Client: The target is a YozE SAM-like domain-containing protein from Streptomyces.

Target sequence: MNDTADFTRWLKSHTDELNRLGSFARAVANDPHWPAAATVETYREYLEGRGAAPEVIDTLRQAWNEFQHQPHSH

Starting nanobody: ELQLVESGGGLVQAGGSLTVSCAASGFIDIGDELHWSRQAPGKERELVATIFPDDRTNYADTVKGRFTISRDNAKNTLYLQMNSLKPEDTAMYYCARWNMFTGGNPYWGQGTQVTVSG

Structure prediction before any mutation:
Amino acid sequence: MNDTADFTRWLKSHTDELNRLGSFARAVANDPHWPAAATVETYREYLEGRGAAPEVIDTLRQAWNEFQHQPHSH
Amino acid sequence: ELQLVESGGGLVQAGGSLTVSCAASGFIDIGDELHWSRQAPGKERELVATIFPDDRTNYADTVKGRFTISRDNAKNTLYLQMNSLKPEDTAMYYCARWNMFTGGNPYWGQGTQVTVSG
């Protein structure tokens, strides 16, 4: 099982992508206030509190699902 | 609505310098992430440089120390200053904008060609 610290690390491995996941990953990597060791619901609440658009919340949800379903993490 | 137009590309000798620009038709938001990417012949498009809302920057290893990304919010313009150019920098250069308050896919311009001979 991957923990929440692994999710942030996994997400940061996508910072070179030119799609919406890449943009989200760069925003997370550049955010000094991004919660450490948090549940996906904590990340969602954090982003919503910052005023993130619903599409960004959808991106978080899709990223979490992709992370959770990979058989081998980087 | 929002359009991004790159300009300033051209032919330059290896070792030379060139600045490319990206003009936004709308207002650049304080929350915008802006970046340059490039696509060389026969290669995948790659991220070159990013400037964040807090003016922190990040660069691809292949351009670190040679390229500088900057923006002028008053002019709604993003810049890429390219120094010590190499033939492998030859590519179509694209600017893009993304903002977490609007979300979705990044917007891209149509590109400007930079050709480095030498």

Consultant: Every structure and binding outcome here is computed, not measured.

Client: What's the effect on binding of the nanobody mutations M100→D, F101→E and N105→K, numbering sequentially along the chain?

Consultant: Strongly negative, the predictions say. In the starting CDR3, M100 lies against target R50 and A52 and shares a backbone hydrogen bond with A53, while F101 meets target G51 and N105 meets target R20. The mutant has no reliable pose. Three new charges may suit this surface poorly, but none can be singled out.

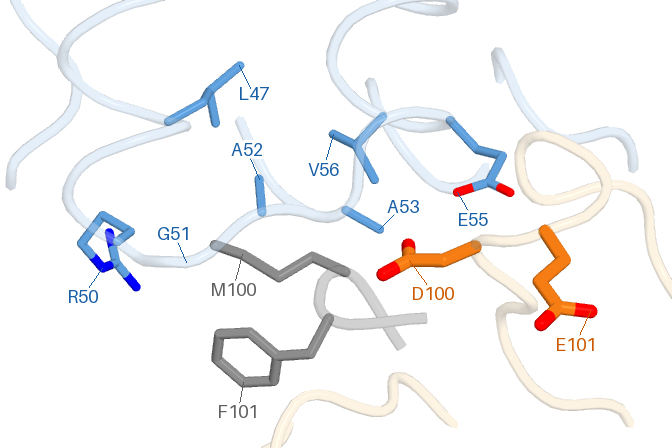
M100→D and F101→E overlaid on the earlier pose near target R50, G51 and A52, with old side chains gray, new ones orange and target residues blue. Throughout, dashed lines are the polar contacts of just the one model drawn; only those that persist from model to model count as bonds in the text.

Client: Is the mutant with R56→V, M100→W and N105→Q worth pursuing?

Consultant: No, it is predicted to bind worse. W100 reaches more of the target, including F24, A27 and V28, and Q105 still meets target R20. But CDR2 position 56 loses its hydrogen bond to the backbone of target N30. That loss, or the tryptophan's bulk, may outweigh the added contact.

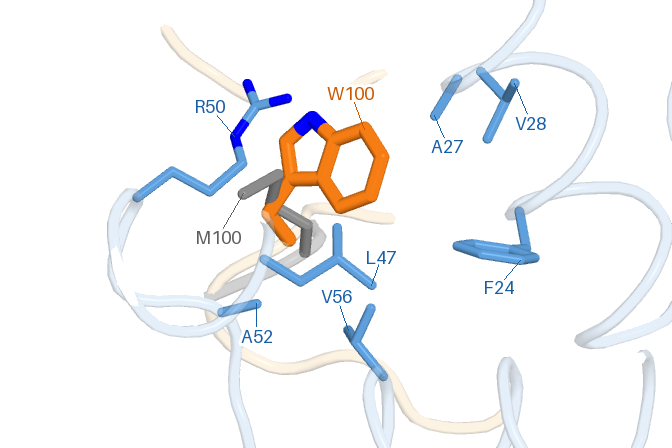
M100→W among target F24, A27, V28, L47, R50 and V56.

Client: Does F52→Y bind more tightly than the incumbent, still our starting design?

Consultant: No; predicted binding is weaker. Either ring at this CDR2 position rests against target R26 and N30, so the contacts don't explain it. The added hydroxyl may be poorly accommodated.

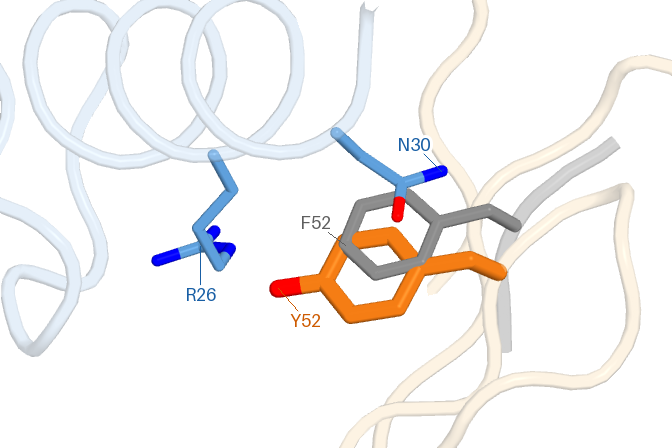
F52→Y beside target R26 and N30.

Client: Any binding penalty from T50→G, R56→Y and G104→Y?

Consultant: Yes, a large predicted penalty, with no dependable pose. In the incumbent, T50 grazes target R26, R56 bonds to target N30, and G104 in CDR3 skims target R20 and E55. Losing the bond or crowding the loop could each contribute.

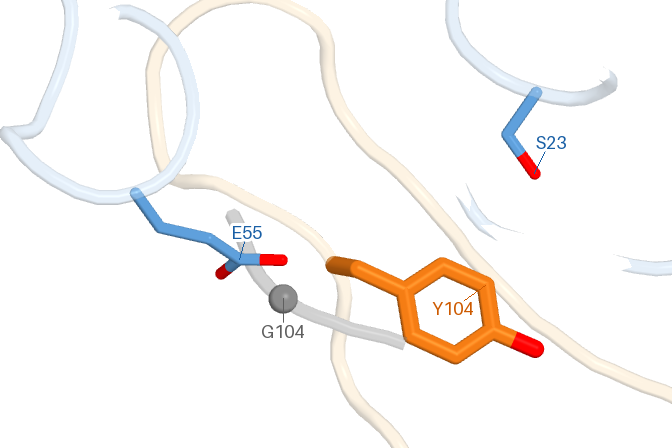
G104→Y with target S23 and E55.

Client: Could F101→T weaken the interaction?

Consultant: Unlikely; it is expected to stay similar. The phenylalanine rests on target G51, whereas threonine only brushes G51 and A53, so the ring seems to add little. The incumbent keeps F101.

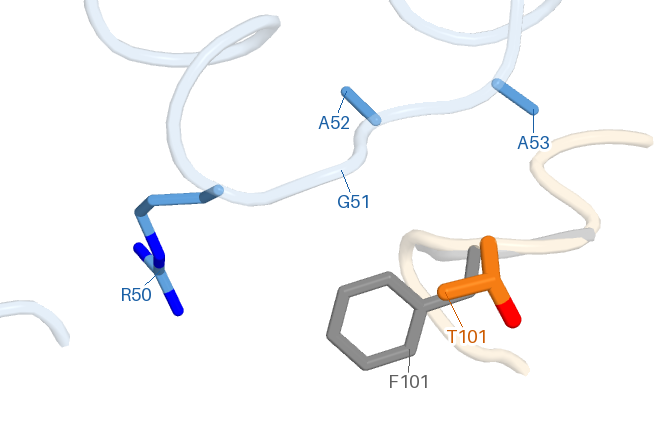
F101→T near target R50, G51, A52 and A53.

Client: True or false: combining M100→L, G103→Y and G104→L changes binding very little.

Consultant: False; predicted binding deteriorates sharply, and no convincing pose emerges. Both CDR3 glycines sit close to target E55. Bulky replacements may crowd it or reshape the loop, though replacing M100 could also matter.

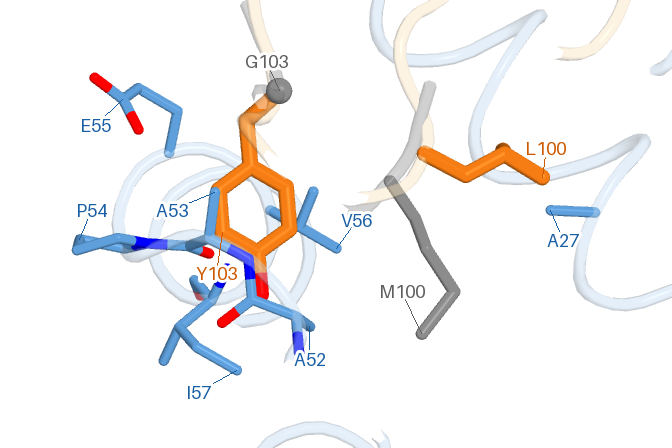
G103→Y and M100→L overlaid on the earlier pose near target A52, A53, E55 and V56.

Client: What's the effect of H35→M?

Consultant: Positive, as modelled, so this becomes the incumbent. The CDR1 histidine lies against target L18, while methionine only grazes target S23 and R26. The benefit may be indirect: binder N105 and W108 gain hydrogen bonds to the backbones of target R20 and L18, respectively.

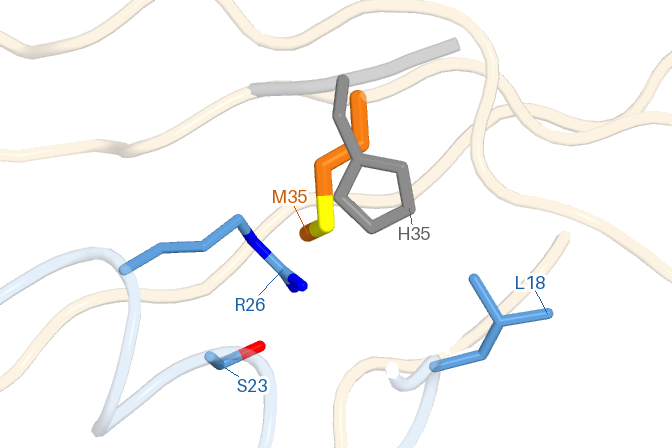
H35→M near target L18, S23 and R26.

Client: Is the mutant with F52→Q, W98→Q and G104→E worth pursuing?

Consultant: No, it is predicted to bind worse, in a different pose. Q52 keeps contact with target R26 and hydrogen-bonds to N30. However, W98 in CDR3 covers target S23, F24, A27 and V56, whereas Q98 only brushes target R20, and E104 finds no stable partner. Losing the tryptophan's broad face is a plausible cause, though not an isolated one.

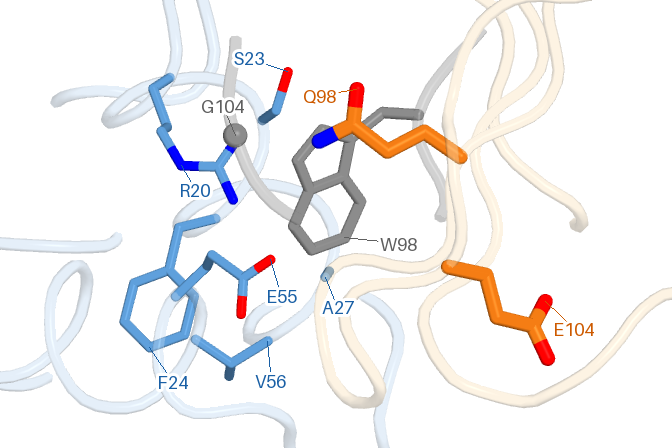
W98→Q and G104→E with target R20, S23, F24, A27, E55 and V56.

Client: Does the mutant with M35→H, G103→D and P106→I bind more tightly than the incumbent?

Consultant: Yes, it is predicted to, and all three carry forward, restoring H35. That histidine lightly touches target L18 and R26, D103 skims target A53 and E55, and I106 meets target N19 as proline does. Binder F101 gains contact with target R50, but W98 loses target V56 and N105 loses its hold on target R20. These contacts don't explain the gain; replacing a rigid proline and a flexible glycine may let CDR3 settle differently.

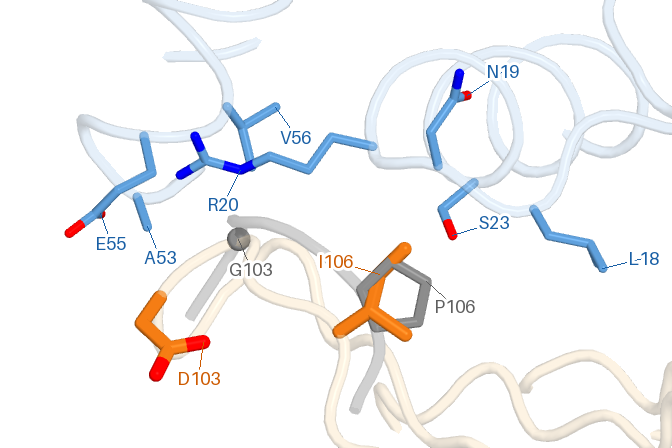
P106→I and G103→D near target N19, R20, A53 and E55.

Client: Any penalty from W98→V?

Consultant: Yes, a large one in the predictions. Tryptophan spans S23, F24 and A27 on a target helix, but valine reaches only S23. Binder M100 also loses its backbone bond to target A53. Despite some new contacts elsewhere, a small hydrophobic side chain seems unable to replace the large ring.

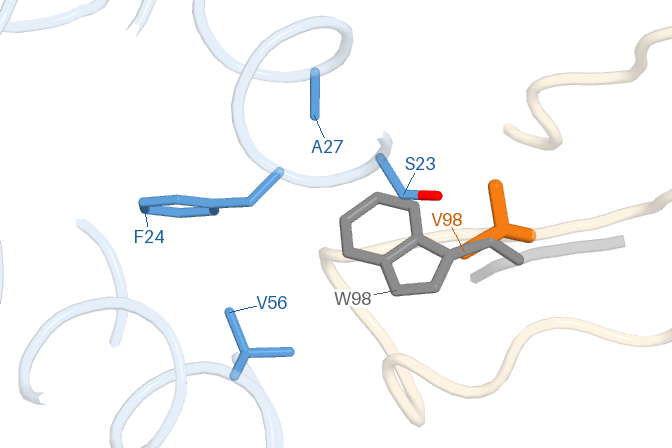
W98→V beside target S23, F24, A27 and V56.

Client: Could F52→A weaken the interaction?

Consultant: Yes, it is expected to weaken it greatly. Alanine keeps contact with target R26 but loses N30, and the pose shifts. Binder E33 and T50 gain contacts, while framework S37 and R45 leave target L18 and framework L47 leaves target R26. The ring probably helps seat the whole binder.

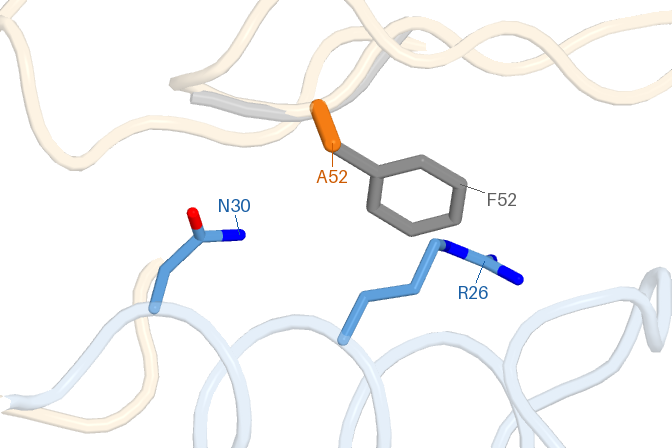
F52→A near target R26 and N30, with the old binder overlaid on the new pose.

Client: True or false: E33→D changes binding very little.

Consultant: False; computed binding deteriorates. The shorter CDR1 side chain keeps the salt bridge to target R26 and adds a hydrogen bond to target S23, with packing against both. The contacts offer no clear reason for the decline.

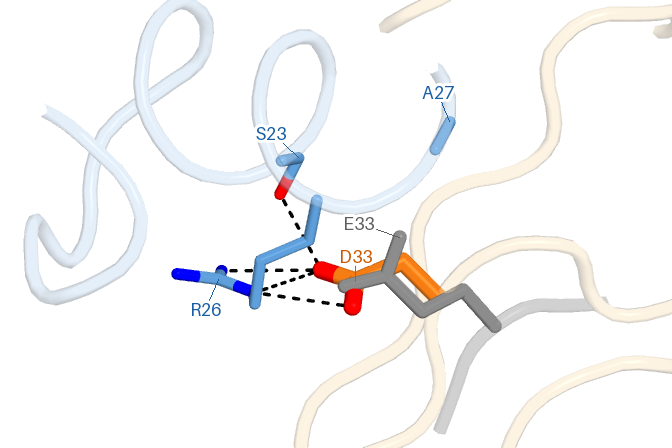
E33→D beside target S23, R26 and A27.

Client: And the effect of E33→Q?

Consultant: Positive, by prediction, making it the incumbent. The salt bridge gives way to hydrogen bonds with target R26 and the backbone of target S23. Binder T50 also settles against target R26, and I106 against target R20. An amide can both donate and accept hydrogen bonds, and may cost less to bury here than either acid.

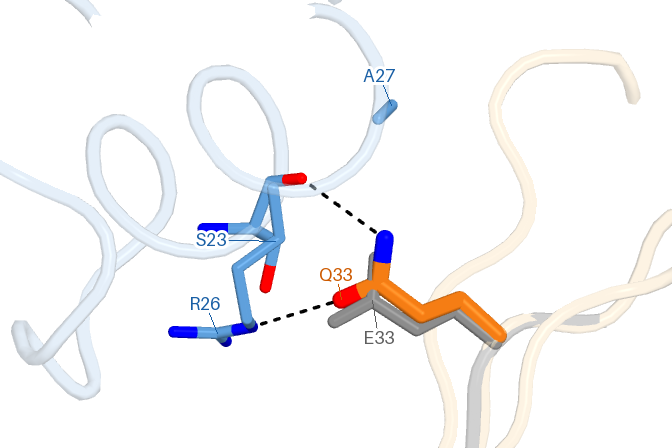
E33→Q beside target S23, R26 and A27.

Client: Is the mutant with Q33→W, D54→T and W98→L worth pursuing?

Consultant: No, predicted binding is far worse, with no trustworthy pose. It replaces the glutamine bonded to target S23 and R26, the CDR2 aspartate bonded to target N30, and the tryptophan covering the helix. Any of these could contribute.

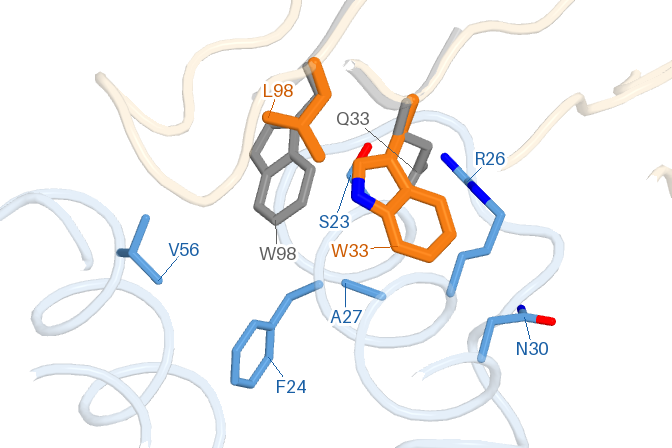
Q33→W and W98→L with target S23, F24, R26 and A27.

Client: Does G104→S bind more tightly than the incumbent?

Consultant: No, modelled binding is essentially unchanged. Where glycine only skims the surface, serine contacts target E55 and V56 and makes a backbone hydrogen bond to target R20. A small side chain apparently fits without net benefit, so G104 stays.

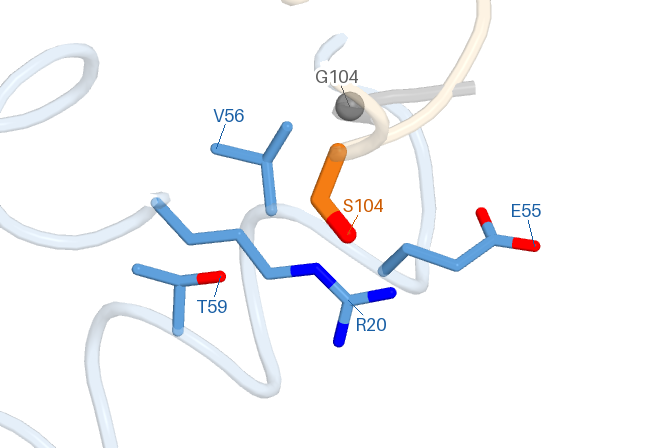
G104→S near target R20, E55, V56 and T59.

Client: Any penalty from T102→A?

Consultant: None predicted, and no bonus either. Both residues at this CDR3 position scarcely reach target A53, suggesting a peripheral role. T102 stays.

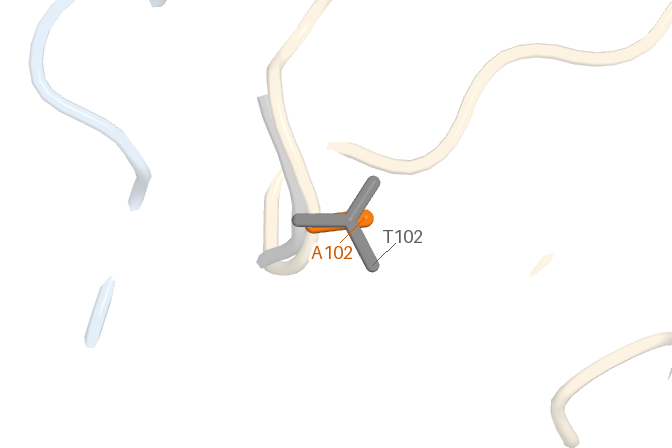
T102→A, with no target residue close enough to be drawn.

Client: Could G104→M weaken the interaction?

Consultant: Yes, weakening is expected. Glycine lies near target R20, A53, E55 and V56, while methionine grazes only E55, although binder M100 gains contact with target A52. Since serine is tolerated, size is a likely problem. The incumbent stands.

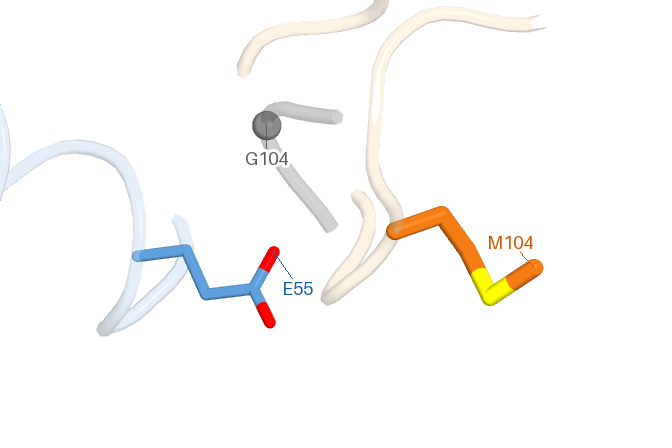
G104→M near target E55, with the old binder overlaid on the new pose.

Client: Which design comes out best overall?

Consultant: The one carrying E33→Q, G103→D and P106→I. It is predicted to bind far better than the start, with a confidently modelled interface.

Its sequence: ELQLVESGGGLVQAGGSLTVSCAASGFIDIGDQLHWSRQAPGKERELVATIFPDDRTNYADTVKGRFTISRDNAKNTLYLQMNSLKPEDTAMYYCARWNMFTDGNIYWGQGTQVTVSG

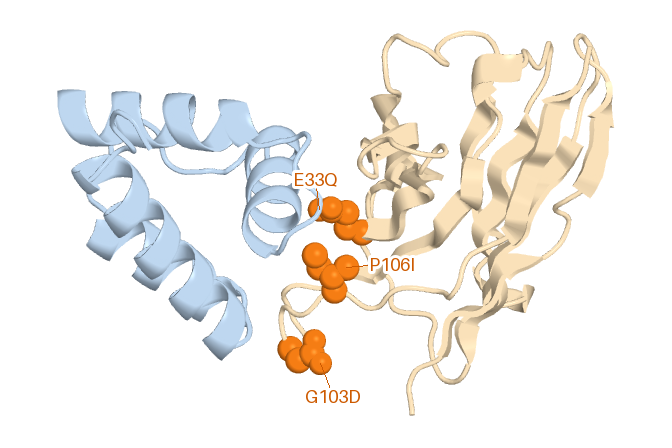
The final complex, with the target pale blue, the binder pale orange and side chains that differ from the start as orange spheres.

Client: What does this target want from a binder?

Consultant: The predictions favor two aromatic anchors on its helix: W98 against target S23, F24 and A27, and F52 against target R26 and N30. Beside them, they prefer neutral Q33 to either acid for bonding with target S23 and R26. Binder D54 and R56 meet target N30, while framework S37, R45, L47 and W108 surround target L18. In CDR3, M100 makes a backbone bond to target A53, and hydrophobic I106 rests on target N19 and R20, though I106 is favored only as part of a set with D103 and H35.

They argue against shrinking either anchor, adding a hydroxyl to F52, putting bulk at binder position 104, or charging positions 100, 101 and 105 together. Positions 101 and 102 appear to tolerate smaller side chains, and extra contacts alone do not ensure better predicted binding.